# Minibinder variants against a cytochrome c domain-containing protein

The starting design is an 81-residue, three-helix minibinder that lies against a cytochrome c domain-containing protein from Pseudomonadota, mainly through its second and third helices. All structures and effects on binding described here are computed, not measured.

Target sequence: MSVQFLIRFLTLTVLVAQGAYAQPALLQARSSGEQVYQKVCIACHDSGVAHAPKLGDRTAWAPLIAEGQHVLTGHAWVGVRAMPARGGSAELSLVDFSRAVAFMARSSGANWQDPDAKLLFKIVHEADKRLVQSINEQKAMQRELHRIAKPTR

Starting design: SEQDAIDEAEFKEVFEEYMHFMRMLRALQQSGKDDEETREKIAELLRKINAKMDEMDEMFDKNPKLAELFFRLAAEEAAAQ

Computed backbone of the complex, before any changes:
């Protein structure tokens, strides 16, 4: 995957996150976390396909919950390994996505509430940190490949 | 309150610096360039953006109402585009 595709993905994610919380007077979620789960997240999290932690599986969720609400939600928003960004729905707002994460964690052992504005900002901030880290990891891998490709003496 | 008005004015200055970096990032995206110089500029902008978000986090710890102001200002920026 070229750096251009990674850059476009990262900047699109940041801009979409900006647009997703662009209406403070409309920060009322249009859907509950459960409704979002049923519409989007259930495809993977009900049966555990692709190693998705199953809703209600306290053992699988315990280490994720231990990361903290803003960390888990921010990393899941940008995508980690087998879980695609935004749970695979580009139309999903950060507010609705965050409520779905809170719902799933609550169903699986956490006491997480729907995020308020301060927690939503921490989620955006954590997502941005993860994107910067991902860029740095790709650059390090690219440098390693360049180092290996150099002729030996 | 009087303190809230002072805090909001200070926050708006930091928010404008944050938005300045965000607009620069958008301009680089729209250029479509994928050379090393552009990648380095994007990485530097992202670090500056993160630094401003750190500043805003600290301000939210002192006055949590500012988090709602962030979203209102961000909505105004999006609508202006």

Binder residues Met53, Met56, Phe60, Phe70 and Phe71 gather around target Phe121. Beside this hydrophobic cluster, binder Asp57 and Asp61 form salt bridges with target Lys122 and Lys118, respectively. The binder's first helix meets the target's N-terminal segment.

## 1. Leu46 to Gln

The Leu46 to Gln mutant is set against the starting design, and its predicted binding is superior. On helix 2, leucine only grazes target Asp128, Val132 and Ile135, while glutamine lightly touches Val132 and Asn136. An amide may suit this partly polar edge better, although the pose also shifts and binder Asp54 loses its hydrogen bond to target His125. The mutant becomes the running best.

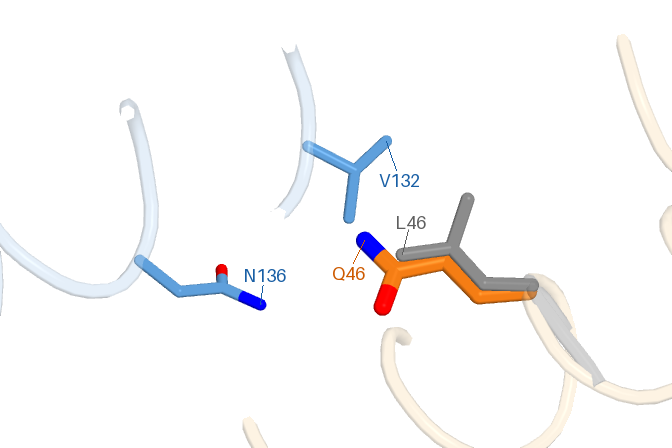
Leu46 to Gln, with the old side chain in gray, the new one in orange and target Val132 and Asn136 in blue. Each close-up shows one of several predicted models, with close polar atoms joined by dashes; a bond that most other predictions lack is treated as absent in the text.

## 2. Asp61 to Gln

Given Asp61 to Gln, the mutant is expected to fall far short of the running best in binding. The aspartate on helix 2 forms a salt bridge with target Lys118, whereas the mutant cannot be placed reliably. Neutral glutamine probably cannot stand in for that charge pair.

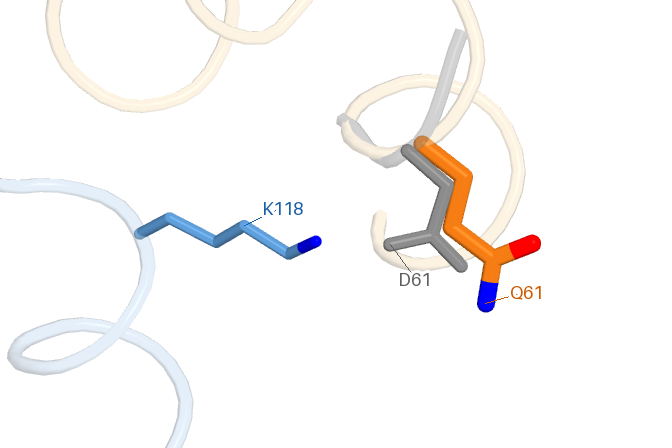
Asp61 to Gln, overlaid on the earlier pose beside target Lys118.

## 3. Glu68 to Arg

Our model estimates that Glu68 to Arg greatly diminishes binding. Both side chains only brush target Ala117 from helix 3, and the pose shifts. The charge reversal may matter, but these contacts do not explain the loss.

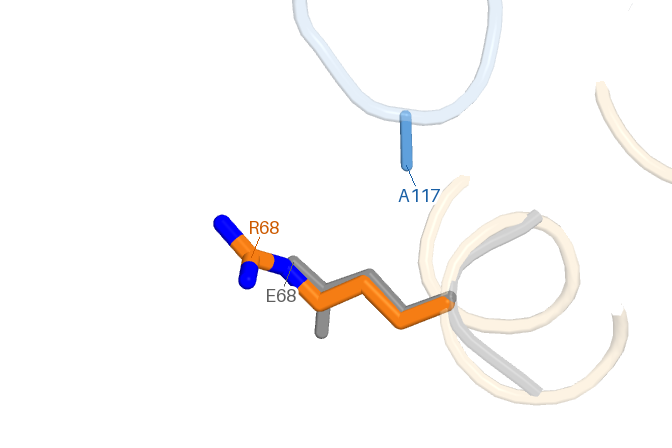
Glu68 to Arg beside target Ala117.

## 4. Phe60 to Met

Should Phe60 be replaced with Met, recognition of the target is predicted to improve. Either side chain rests against target Lys118 and Phe121 from helix 2. Binder Met53 gains contact with target Val124, and binder Phe71 trades target Ala117 for Pro24. Flexible methionine may let its neighbours settle better than a rigid ring does. Met60 is carried forward with Gln46.

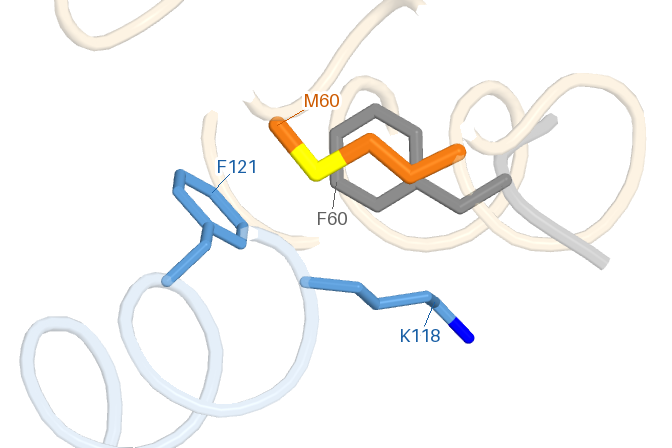
Phe60 to Met with target Lys118 and Phe121.

## 5. Asp54 to Thr

If the binder takes on Asp54 to Thr, its modelled engagement with the target is impaired. Both residues skim target His125 from helix 2. The pose shifts and binder Phe71 loses target Pro24, so the cost may be indirect.

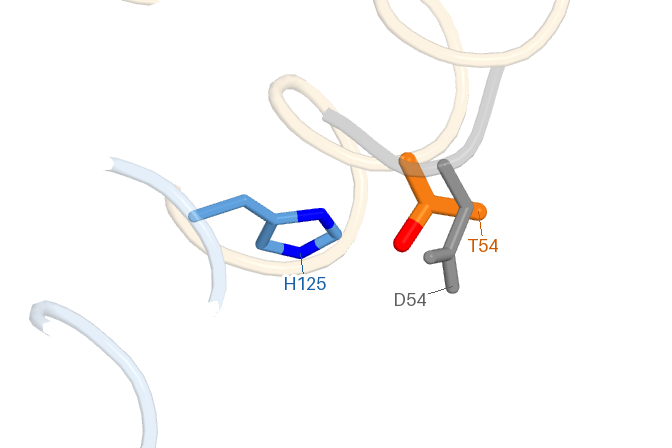
Asp54 to Thr beside target His125.

## 6. Arg39 to Val

The Arg39 to Val mutant is set against the running best, and its computed binding is about the same. Arginine on helix 2 lies against the like-charged target Arg143, while valine just reaches Lys139 in a shifted pose. Relief of repulsion may offset the lost packing. The binder keeps Arg39.

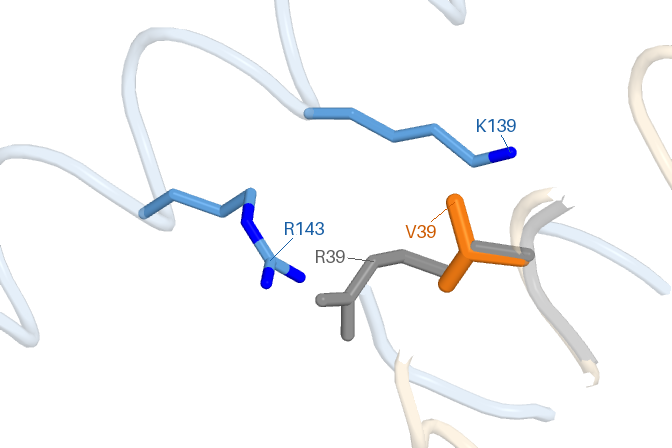
Arg39 to Val in the new pose, with target Lys139 and Arg143.

## 7. Ala67 to Glu and Phe71 to Leu

Given Ala67 to Glu and Phe71 to Leu, binding is expected to fall well below that of the running best. On helix 3, alanine sits against target Ala117 and Lys118, and phenylalanine fills a hydrophobic patch of target Pro24, Leu26, Leu27, Leu120, Phe121 and Val124. The mutant docks differently: glutamate forms a salt bridge with target Lys118, and leucine moves to Ala117 and Lys118. The new charge pair apparently cannot make up for leaving the patch, though the two effects are not separated.

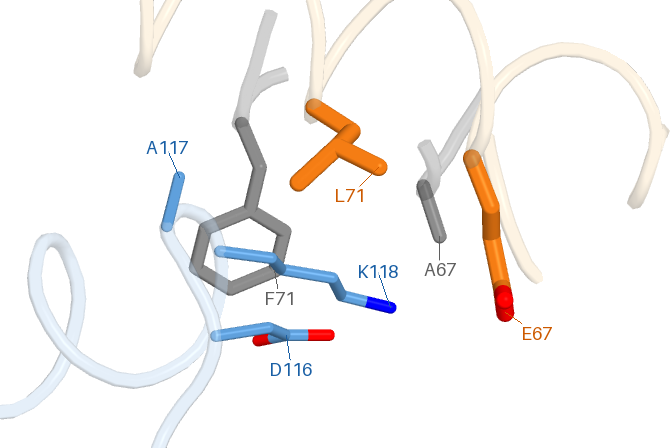
Ala67 to Glu and Phe71 to Leu in the new pose, with target Asp116, Ala117 and Lys118.

## 8. Glu68 to Phe and Phe71 to Ile

Our model estimates that Glu68 to Phe with Phe71 to Ile sharply reduces binding. In the running best, the glutamate leans on target Leu27, beside the patch that binder Phe71 fills. No dependable pose emerges for the mutant. Branched isoleucine may cover the patch poorly, but either replacement could be responsible.

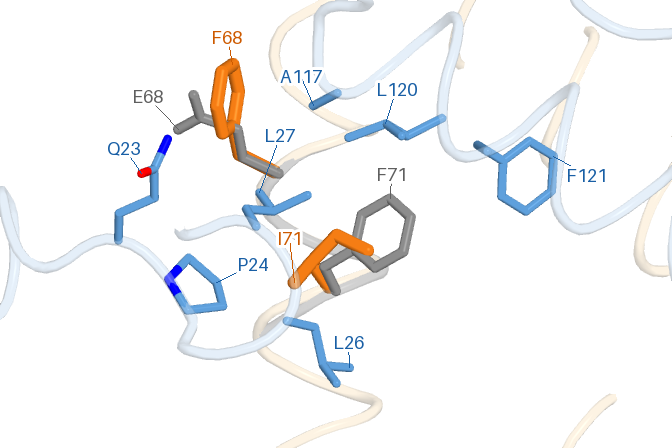
Glu68 to Phe and Phe71 to Ile on the earlier pose, with target residues including Pro24, Leu27 and Phe121.

## 9. Ala67 to Val

Should Ala67 become Val, recognition is predicted to deteriorate greatly. Valine keeps alanine's contacts with target Ala117 and Lys118, but the pose shifts. Binder Met53 loses target Val124 and binder Met56 loses target Phe121, although binder Asp34 gains a salt bridge to target Arg143. The extra bulk seems to lever the central cluster away.

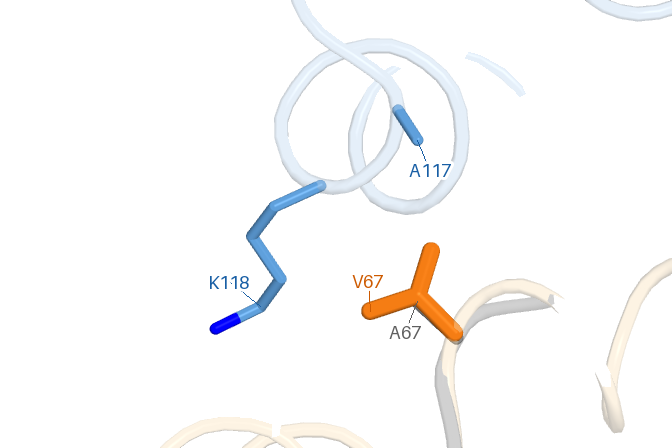
Ala67 to Val in the new pose, with target Ala117 and Lys118.

## 10. Met60 to Tyr

If the binder takes on Met60 to Tyr, its engagement is expected to be severely impaired. Methionine fits against target Lys118 and Phe121, whereas tyrosine leaves the docking uncertain. Phenylalanine also does less well here, suggesting that the site accommodates rings poorly.

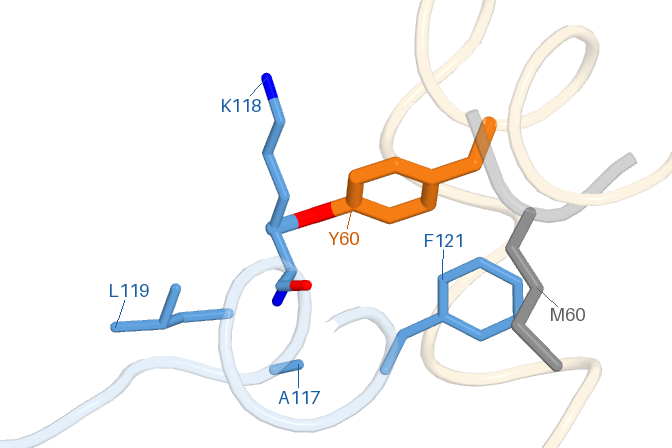
Met60 to Tyr with target Ala117, Lys118, Leu119 and Phe121.

## 11. Ala67 to Leu

Set against the running best, the Ala67 to Leu mutant has far inferior predicted binding. Alanine tucks against target Ala117 and Lys118, but with leucine no reliable arrangement is found. As with valine, there is probably too little room.

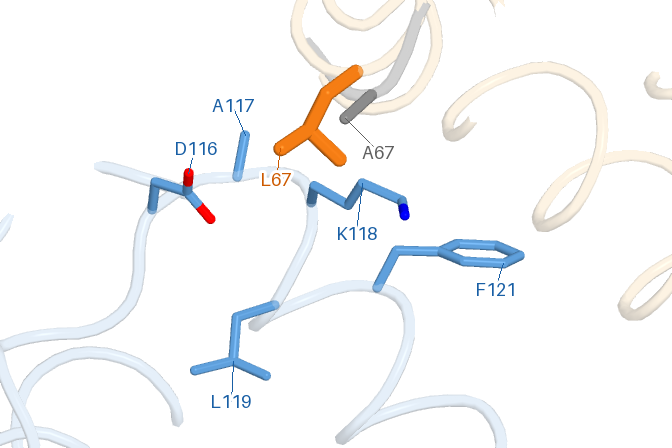
Ala67 to Leu on the earlier pose, with target residues including Ala117 and Lys118.

## 12. Met53 to Gln and Phe71 to Ala

Given Met53 to Gln and Phe71 to Ala, the mutant is expected to bind far less well than the running best. The methionine covers target Phe121, Val124 and His125, and the phenylalanine spans the adjoining patch. The mutant's placement is uncertain, plausibly because the pair removes so much hydrophobic surface.

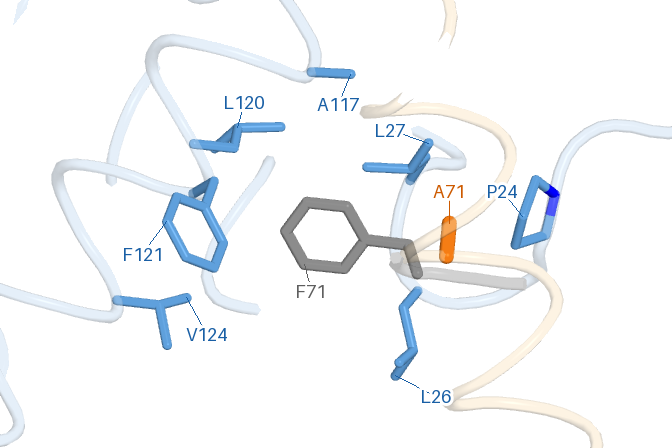
Phe71 to Ala on the earlier pose, with target residues including Leu26, Leu27, Leu120 and Phe121.

## 13. Asp34 to Ser and Ala74 to Ile

Our model estimates that Asp34 to Ser with Ala74 to Ile greatly weakens binding. Neither residue at binder loop position 34 holds a steady target contact. On helix 3, isoleucine presses on target Leu26, which alanine only grazes. The pose shifts and binder Arg39 stops packing against target Arg143, but the contacts do not clearly account for so large a loss.

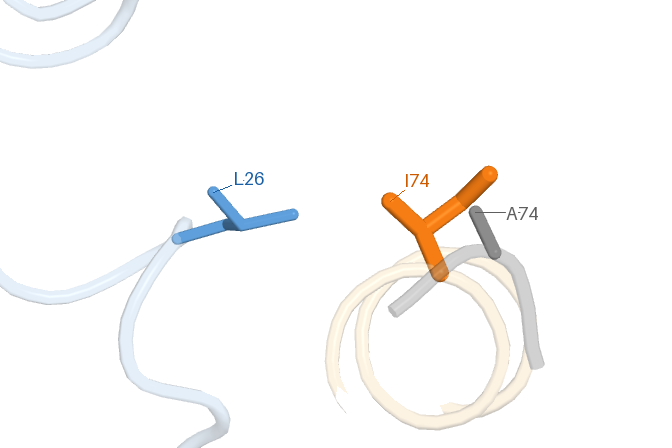
Ala74 to Ile beside target Leu26.

## 14. Met53 to Tyr and Asp54 to Ser

Should Met53 to Tyr and Asp54 to Ser be made, recognition is predicted to improve. Tyrosine keeps methionine's contacts with target Phe121 and His125 and exchanges Val124 for Lys122. Serine gives up aspartate's faint touch on target His125. As the pose shifts, binder Asp34 meets target Lys139 and forms a salt bridge with Arg143, while binder Asp57 loses its bridge to target Lys122.

A ring with a polar tip may suit this mixed aromatic and charged surface, but neither replacement is tested alone. Both join the running best.

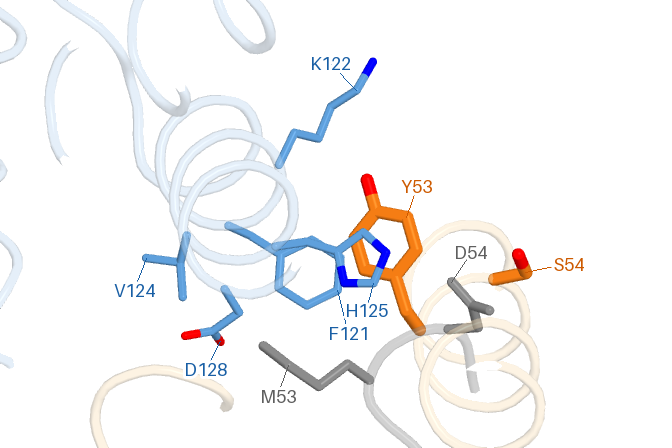
Met53 to Tyr and Asp54 to Ser with target Phe121, Lys122, Val124, His125 and Asp128.

## 15. Gln29 to Arg and Met60 to Phe

If the binder takes on Gln29 to Arg and Met60 to Phe, its modelled engagement is greatly impaired. On helix 1, glutamine lies against target Ile135 and makes a backbone hydrogen bond with Lys139, whereas arginine only brushes Val132. Phenylalanine retains methionine's contacts with target Lys118 and Phe121, but the pose shifts and binder Phe71 loses target Val124. Both replacements may contribute.

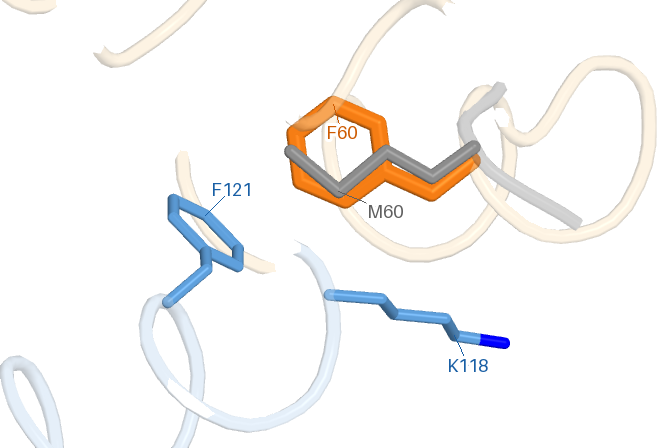
Met60 to Phe with target Lys118 and Phe121.

## 16. Asp34 to Lys and Tyr53 to Arg

With Asp34 to Lys and Tyr53 to Arg, computed binding is far inferior to that of the running best. The aspartate pairs with target Arg143, and the tyrosine lies on Phe121, Lys122 and His125. The mutant has no convincing pose. Both replacements bring positive charge toward basic target residues, so repulsion is a plausible cause.

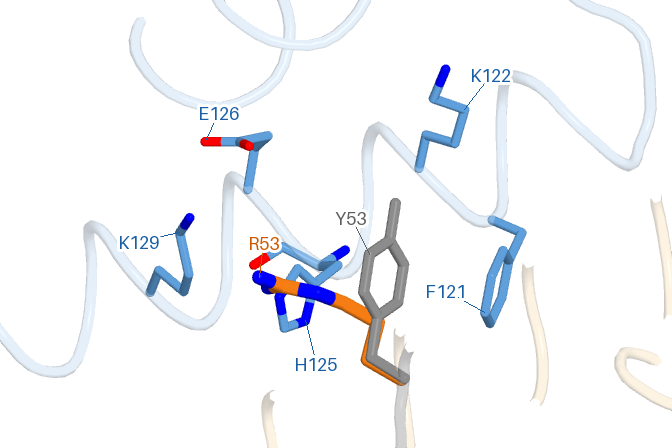
Tyr53 to Arg on the earlier pose, with target residues including Lys122, His125 and Lys129.

## 17. Gln29 to Arg and Tyr53 to Met

Given Gln29 to Arg and Tyr53 to Met, the mutant is expected to fall far short of the running best in binding. Arginine loses glutamine's hydrogen bond with target Lys139 and scarcely reaches Ile135. Methionine keeps target Phe121 and His125 but swaps Lys122 for Val124. In the shifted pose, binder Asp34 loses target Lys139 and Arg143. Mutant 15 shares the arginine, which casts suspicion on it without isolating it.

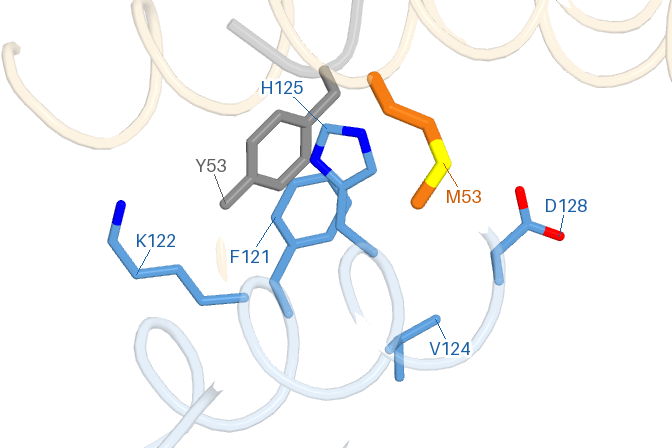
Tyr53 to Met with target Phe121, Lys122, Val124, His125 and Asp128.

## 18. Met60 to Tyr

Our model estimates that Met60 to Tyr, now alongside binder Tyr53 and Ser54, greatly diminishes binding. Tyrosine keeps methionine's contacts with target Lys118 and Phe121, and binder helix 1 even gains contacts with target Asp128 and Val132. These do not explain the loss, but it agrees with the other aromatic residues tried here.

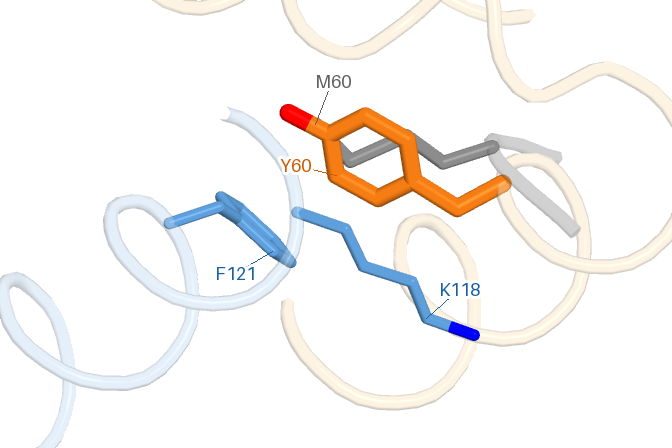
Met60 to Tyr with target Lys118 and Phe121.

## The overall best design

Mutant 14 is the overall best, with far better predicted binding than the start and a confidently modelled interface. It carries Leu46 to Gln, Met53 to Tyr, Asp54 to Ser and Phe60 to Met.

Final design: SEQDAIDEAEFKEVFEEYMHFMRMLRALQQSGKDDEETREKIAELQRKINAKYSEMDEMMDKNPKLAELFFRLAAEEAAAQ

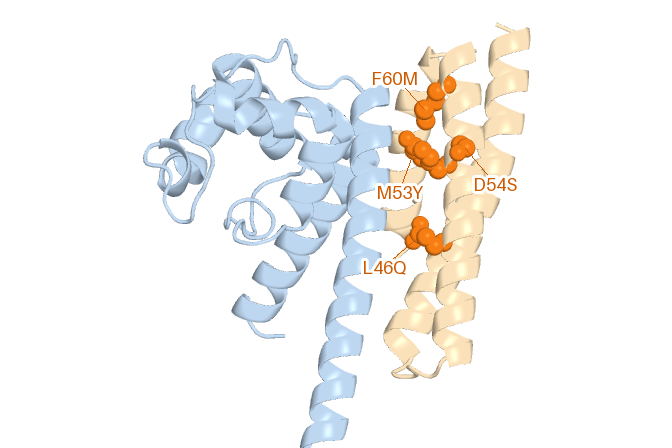
The final complex, with the target in pale blue, the binder in pale orange and side chains that differ from the start as orange spheres.

## What this target wants from a binder

The predictions favor a hydrophobic cluster around target Phe121, built from binder Tyr53, Met56, Met60, Phe70 and Phe71. Binder position 60 does best with flexible methionine, and position 67 with small alanine. Position 71 appears to need a broad aromatic side chain, although it is never replaced alone. Tyr53 is favored together with Ser54, and polar Gln46 suits the edge.

Around the cluster, the predictions favor acidic residues facing the target's basic ones: binder Asp57 and Asp61 at target Lys118, and binder Asp34 at target Arg143. Binder Gln29 and Asn50 add hydrogen bonds with target Lys139 and His125, respectively.

On the binder, the predictions argue against rings at 60, added bulk at 67, loss of the charge at 61, arginine at 68 and threonine at 54. Paired replacements also caution against smaller side chains at 71 and positive charge at 29, 34 or 53.